# Editing a nanobody against a HigA antitoxin

The target is a HigA family addiction module antidote protein from Mycobacteriales, or possibly one domain of it.

Target sequence: MATSGTREPIHPGFVLRTEFLEPLGITAYALGRAIGVDLRRVYAIVKEERTISVDTGLRLSRALGVDQMYWINLQARYDAQVAAEELTDELNSIECLIAK

The site is mostly helical, taking in the target's Phe14 to Glu19 and Tyr70 to Arg77, alongside a loop carrying Arg7, Glu8 and Ile10. Our binder is a nanobody, numbered sequentially along its chain.

Starting binder: QVQLVESGGGLVQAGGSLRLSCAASGIEFPGAMMAWYRQDPGKQRALVARITSAGYTEYDDSVKGRFTISRDNAKNTVHLQMNSLKPEDTAVYYCNAFGFMTQQEYWGQGTQVTVSS

The two are predicted to dock like this:
Amino acid sequence: MATSGTREPIHPGFVLRTEFLEPLGITAYALGRAIGVDLRRVYAIVKEERTISVDTGLRLSRALGVDQMYWINLQARYDAQVAAEELTDELNSIECLIAK
Amino acid sequence: QVQLVESGGGLVQAGGSLRLSCAASGIEFPGAMMAWYRQDPGKQRALVARITSAGYTEYDDSVKGRFTISRDNAKNTVHLQMNSLKPEDTAVYYCNAFGFMTQQEYWGQGTQVTVSS
């Protein structure tokens, strides 16, 4: 039986591959050279096997002409979604300390 | 203001077909990934199908070959053609959008699909 009730978070590597590299005809090799990041790290990100570090994210934003926080925010959103799925019961048990 | 409005749900006999539609407004639709999720009572929403801005599709294994997601960027709509329906397809179906440039996720109100035996 497939996993039920689980959202599928969007990995930043999926966005990099499908919305930037493929449409623009940019190879992982060319990207790695342009941003000074090891080719194996670029491939791992594109395969959705590796996180985008802050350093790499800033380099990607510069090379791809997006806001400097673009990749940083996207990675944080992904990490939060993955963590929230694992922590649902614990998070639901936390009482909000802020009055309405 | 972003709105996603689903339609096309209803009651259908097993083996029948339905076509769900989702009209999007207030979003840069061509730059969004669109999806259909389902929700069973007491469970979290589960991905049924998604379609990228470039048109690549992905389906849950249980619906492959029976369901087809498509998009019409001219009309800002996404569709789910549901063929060979089974009672286990009964659920509330939600339209979902993720805007790549805004990094914002949006949900519709949901539409009930009920498949009777």

Every structure here is a computed model, and every binding outcome is a prediction rather than a measurement. Each design is compared with the parent sequence, meaning the best one so far.

## Phe100Ile

Q: Would Phe100Ile, in CDR3, make the binder better?

A: Probably, yes: it looks far better and becomes the parent sequence. Isoleucine gives up the ring's contact with target Val15, but still packs against target Glu19 and keeps the backbone hydrogen bond to Tyr70.

The smaller side chain may let the binder settle differently. Binder Met33 now reaches target Glu19, binder Arg50 meets target Phe14, and target Arg7 trades packing with binder Tyr37 for a backbone hydrogen bond with binder Arg45.

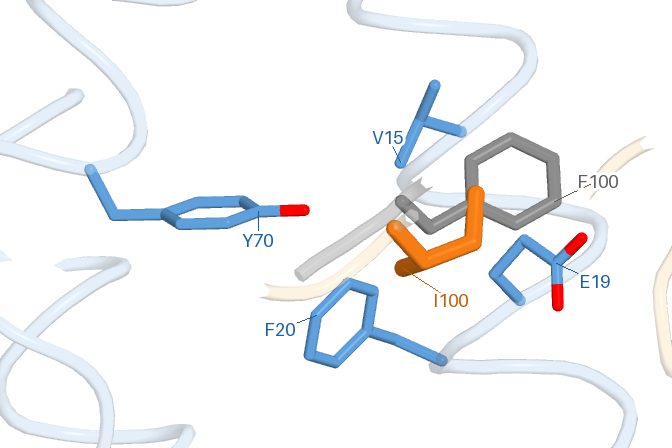
Phe100Ile, with the old side chain in gray, the new one in orange and target Val15, Glu19, Phe20 and Tyr70 in blue. Only one of the repeated predictions is pictured each time, with dashes for its possible hydrogen bonds; the text counts only contacts that most of the models share.

## Thr52Ile and Tyr56Lys

Q: If CDR2 carried Thr52Ile and Tyr56Lys, would binding get stronger?

A: No, it is predicted to weaken sharply. In the parent sequence, Thr52 rests against target Phe14 and Tyr56 only grazes target Thr18. With more bulk at one position and a new charge at the other, no reliable complex emerges. Either edit could be responsible.

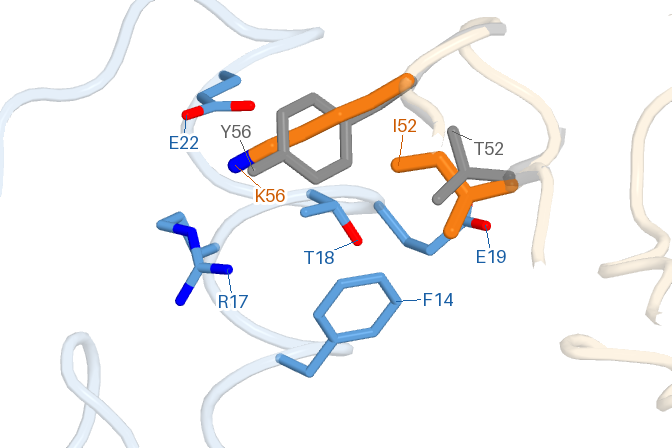
Thr52Ile and Tyr56Lys overlaid on the parent's pose, near target Phe14, Thr18 and Glu19.

## Ser53Thr and Glu58Arg

Q: Could Ser53Thr and Glu58Arg, both in CDR2, cost the binder some grip?

A: No, the modelled grip tightens, and both edits join the parent sequence. Threonine keeps serine's hydrogen bonds to target Glu19 and adds packing, plausibly through its extra methyl group.

Glutamate at 58 only brushes target Phe14, whereas arginine lies against it and forms a salt bridge with target Glu48, despite the like charge of target Arg17 nearby. This design cannot divide the credit between the edits.

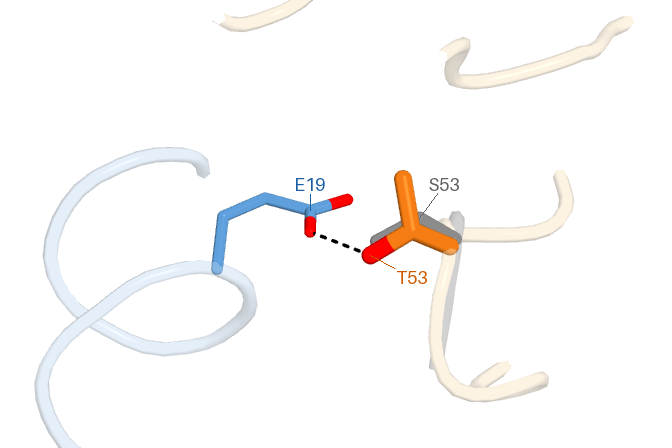
Ser53Thr beside target Glu19.

## Phe98Arg

Q: If we make Phe98Arg in CDR3, do we lose affinity?

A: Yes, predicted affinity falls steeply. Phenylalanine nestles against target Ile10, Leu74 and Arg77, while the arginine version finds no dependable binding position. A positive charge probably suits neither the two greasy side chains nor the neighbouring arginine.

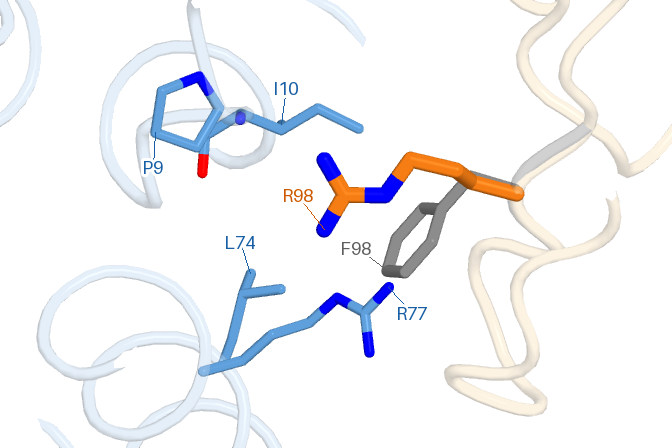
Phe98Arg overlaid on the parent's pose, among target Pro9, Ile10, Leu74 and Arg77.

## Gln103Thr

Q: Would Gln103Thr, in CDR3, improve the binder?

A: Probably not; it looks worse. Glutamine hydrogen-bonds to the backbone of target Tyr70 and packs against Tyr70 and Leu74. Threonine, apparently too short, keeps only the Tyr70 packing. A new hydrogen bond from binder Glu105 to target Gln81 does not make up the difference.

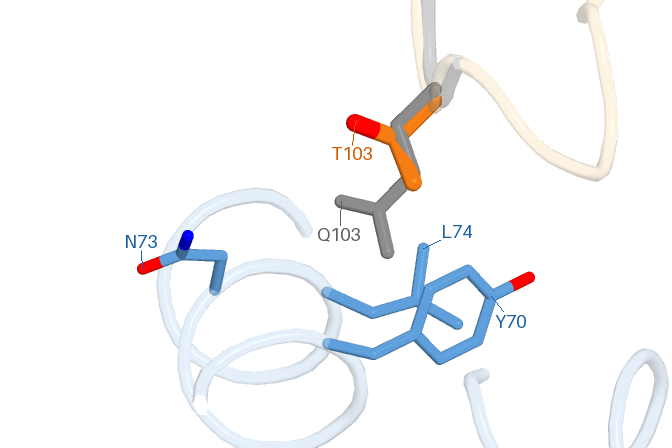
Gln103Thr near target Tyr70, Asn73 and Leu74.

## Arg58Asn

Q: If the binder carried Arg58Asn, would it bind more strongly?

A: No, we expect much weaker binding. Short, neutral asparagine makes no lasting contact, giving up target Phe14 and the salt bridge to Glu48. Binder Met33 and Arg50 also lose target Ile10. Arginine's reach and charge seem to matter here.

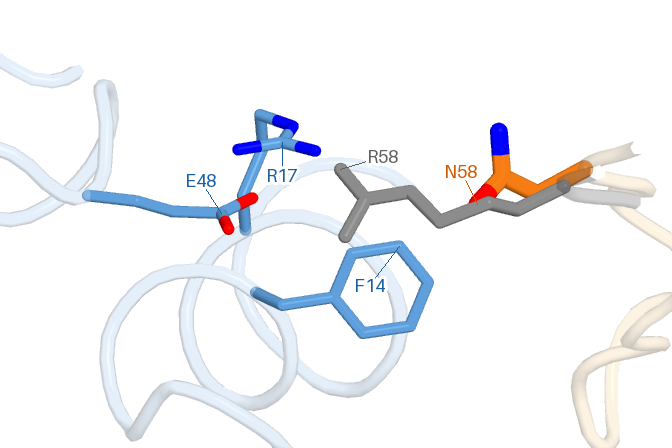
Arg58Asn with target Phe14, Arg17 and Glu48.

## Arg50Phe

Q: Could Arg50Phe, in CDR2, loosen the binder's grip?

A: Yes, the predicted grip loosens greatly. The ring touches target Ile10 and Phe14 just as arginine does, so local contacts do not explain the drop. Farther away, binder Gln44 loses target Glu85 and binder Leu47 loses target Glu8.

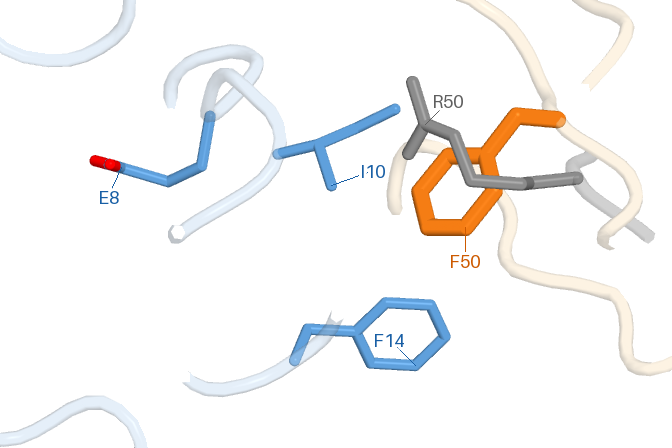
Arg50Phe beside target Glu8, Ile10 and Phe14.

## Thr53Tyr

Q: If we make Thr53Tyr, do we lose affinity?

A: Yes, computed affinity drops a long way. Threonine hydrogen-bonds and packs against target Glu19; with tyrosine, the complex cannot be modelled with confidence. Both have a hydroxyl, but tyrosine's sits beyond a large ring that probably does not fit.

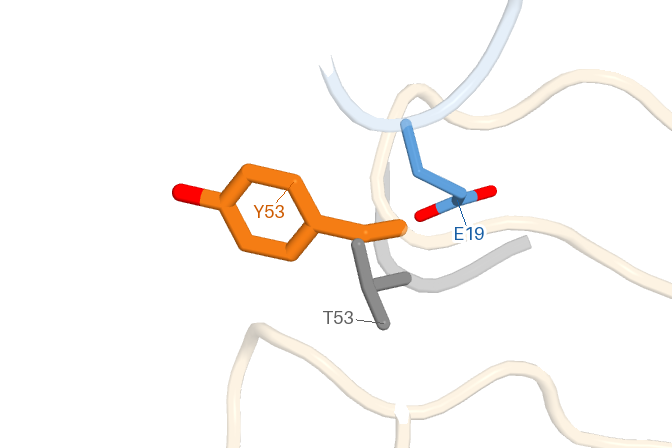
Thr53Tyr next to target Glu19.

## Thr53Leu and Met101Leu

Q: Would Thr53Leu in CDR2 and Met101Leu in CDR3 make a better binder?

A: Probably not; the pair looks far worse, with no convincing bound arrangement. Leucine lacks the hydroxyl that Thr53 offers target Glu19, while Met101 only skims target Val66 and Tyr70. That makes position 53 the likelier cause, though neither edit is tested alone.

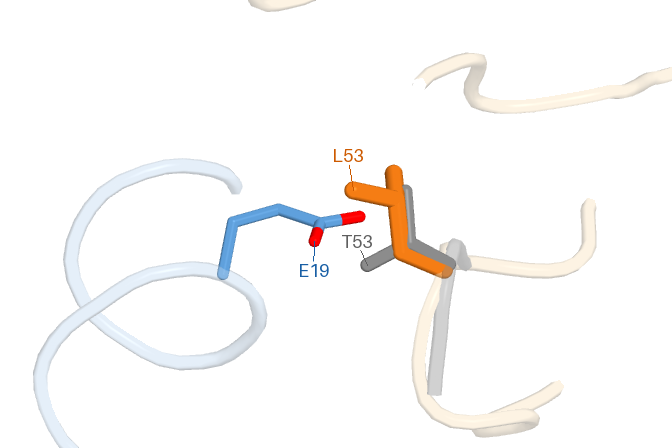
Thr53Leu overlaid on the parent's pose, beside target Glu19.

## Tyr56Ile

Q: If the binder carried Tyr56Ile, would binding get stronger?

A: No, predicted binding stays about the same, so the parent sequence stands. Tyrosine now packs against target Phe14 and Thr18, and isoleucine keeps only Thr18. Binder Gln103 gains a hydrogen bond to the backbone of target Leu74. The ring appears dispensable.

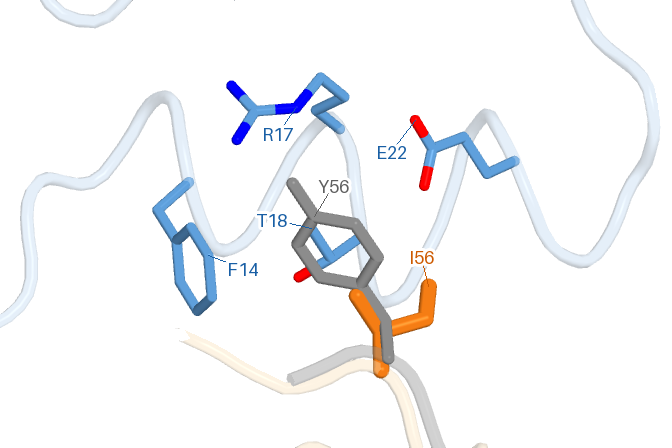
Tyr56Ile near target Phe14, Arg17, Thr18 and Glu22.

## Arg50Lys

Q: Could Arg50Lys cost the binder some grip?

A: Yes, the modelled grip is much looser. Lysine keeps the charge and the contact with target Phe14, but loses target Ile10, as does binder Met33. Charge alone seems insufficient, and arginine's broad, flat tip may matter too.

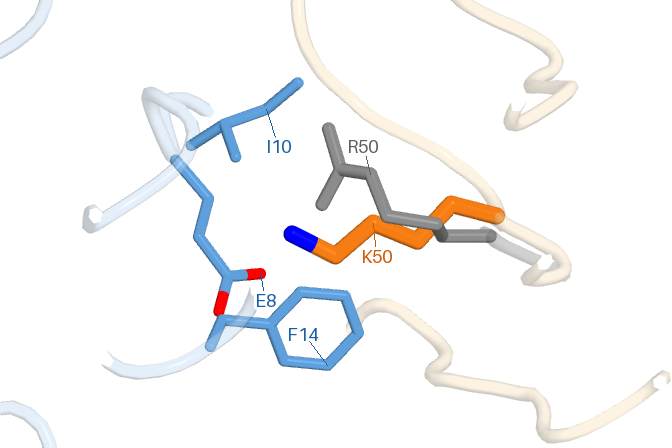
Arg50Lys with target Glu8, Ile10 and Phe14.

## Arg50Tyr

Q: If we make Arg50Tyr, do we lose affinity?

A: Yes, the predicted loss is large. Tyrosine preserves the packing on target Ile10 and Phe14, yet binder Gln44, Arg45 and Leu47 part from target Glu85, Arg7 and Glu8, respectively. Arginine may help seat the framework in a way neither ring can.

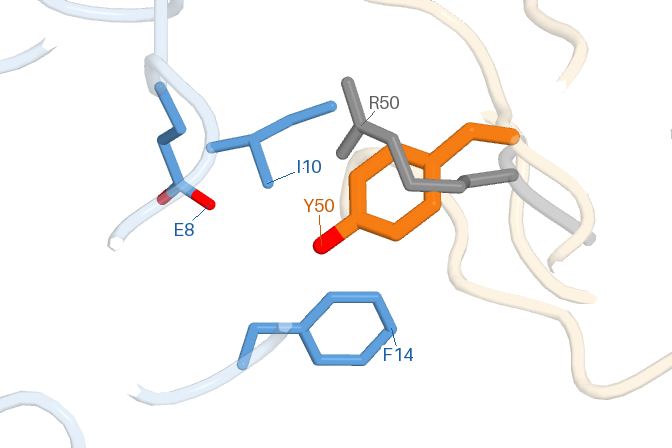
Arg50Tyr near target Glu8, Ile10 and Phe14.

## Arg50Tyr and Tyr56Glu

Q: Would Arg50Tyr together with Tyr56Glu improve the binder?

A: Probably not; it looks worse. Tyr50 still touches target Ile10 and Phe14, while Glu56 keeps target Thr18, leaves Phe14 and sits near the like charge of Glu22. The binder shifts, and its Phe98 loses target Ile10. The contacts do not explain why the drop is milder than with Arg50Tyr alone.

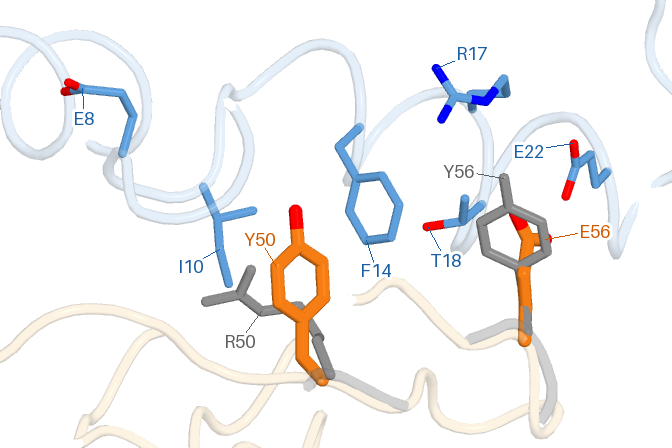
Arg50Tyr and Tyr56Glu with target Ile10, Phe14, Thr18 and Glu22.

## Tyr56Ser

Q: If the binder carried Tyr56Ser, would it bind more tightly?

A: No, we expect about the same binding, and the edit is not kept. Little serine has no steady hold on the target, so tyrosine's packing against target Phe14 and Thr18 apparently contributes little.

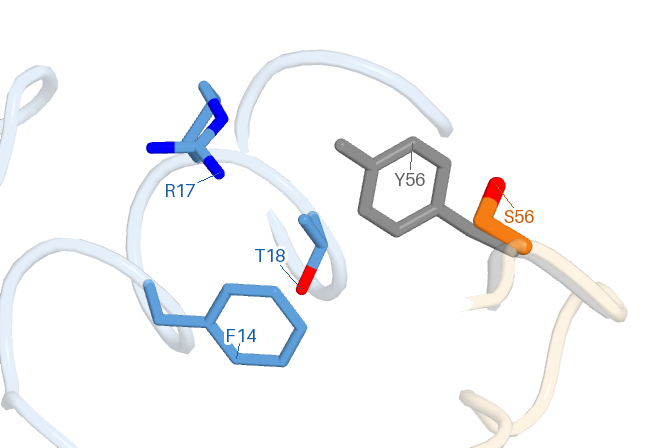
Tyr56Ser near target Phe14, Arg17 and Thr18.

## Met33Ile and Tyr56Thr

Q: Could Met33Ile in CDR1 and Tyr56Thr in CDR2 cost some grip?

A: No, the predicted grip stays roughly as before, and the parent sequence stands. Isoleucine, hydrophobic like methionine, covers the same target Ile10, Phe14 and Glu19. Thr56 drops tyrosine's contacts, but binder Thr52 picks up target Thr18, and binder Arg50 hydrogen-bonds to the backbone of target Glu8.

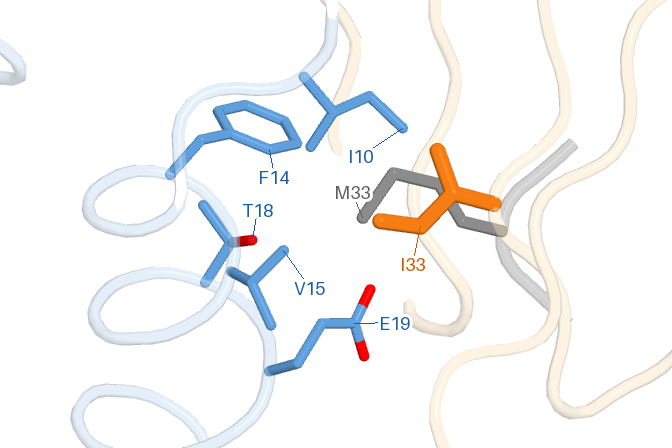
Met33Ile among target Ile10, Phe14, Val15, Thr18 and Glu19.

## Thr52Ala and Ile100Val

Q: If we make Thr52Ala and Ile100Val, do we lose affinity?

A: No, computed affinity is about level, though neither edit is carried forward. Alanine gives up target Phe14 and just grazes Thr18 and Glu19. Valine matches isoleucine's packing on target Glu19 and its backbone hydrogen bond to Tyr70. Both positions seem to tolerate trimming.

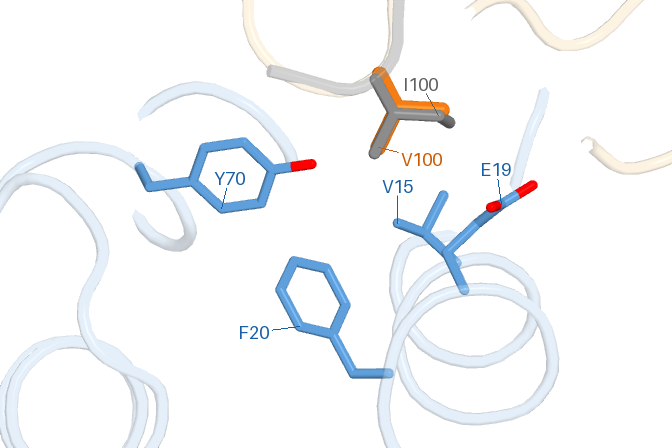
Ile100Val with target Val15, Glu19, Phe20 and Tyr70.

## Met33Arg and Thr53Asn

Q: Would Met33Arg and Thr53Asn make the binder better?

A: Probably not; they look far worse and yield no trustworthy complex. Arginine brings charge to where methionine packs against target Ile10 and Phe14, and asparagine may not reproduce threonine's hydrogen bonding to target Glu19. Either or both could be the cause.

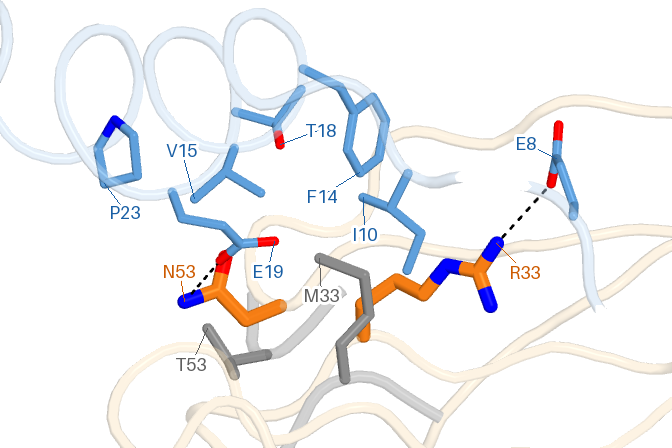
Met33Arg and Thr53Asn near target Ile10, Phe14, Thr18 and Glu19.

## What this target wants

The best design carries Phe100Ile, Ser53Thr and Glu58Arg. It is predicted to bind far better than the starting nanobody, with a confidently modelled interface.

Final binder: QVQLVESGGGLVQAGGSLRLSCAASGIEFPGAMMAWYRQDPGKQRALVARITTAGYTRYDDSVKGRFTISRDNAKNTVHLQMNSLKPEDTAVYYCNAFGIMTQQEYWGQGTQVTVSS

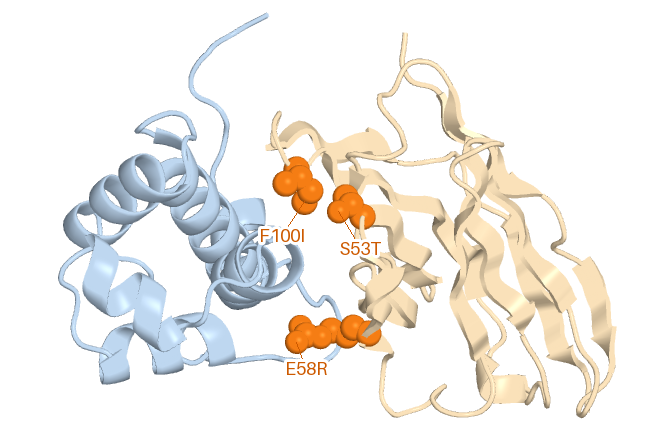
The final complex, with the target in pale blue, the binder in pale orange and side chains that differ from the start as orange spheres.

The predictions favor hydrophobic cover for target Ile10, Phe14 and Leu74, supplied by binder Phe98 and methionine or isoleucine at 33. At target Glu19, they favor a small hydroxyl side chain at binder position 53 and a compact, branched one at 100.

They also favor long polar side chains at three binder positions: Arg50 across target Ile10 and Phe14, Arg58 reaching target Glu48, and Gln103 reaching the backbone of target Tyr70. Binder position 56 is forgiving, accepting isoleucine, serine or, in a paired design, threonine.

The changes to avoid, by these predictions, are a ring or lysine at 50, tyrosine at 53, arginine at 98, and the shorter asparagine at 58 or threonine at 103. Arginine at 33, isoleucine at 52, leucine or asparagine at 53, lysine at 56 and leucine at 101 appear only in pairs that fare poorly, so their individual effects remain uncertain.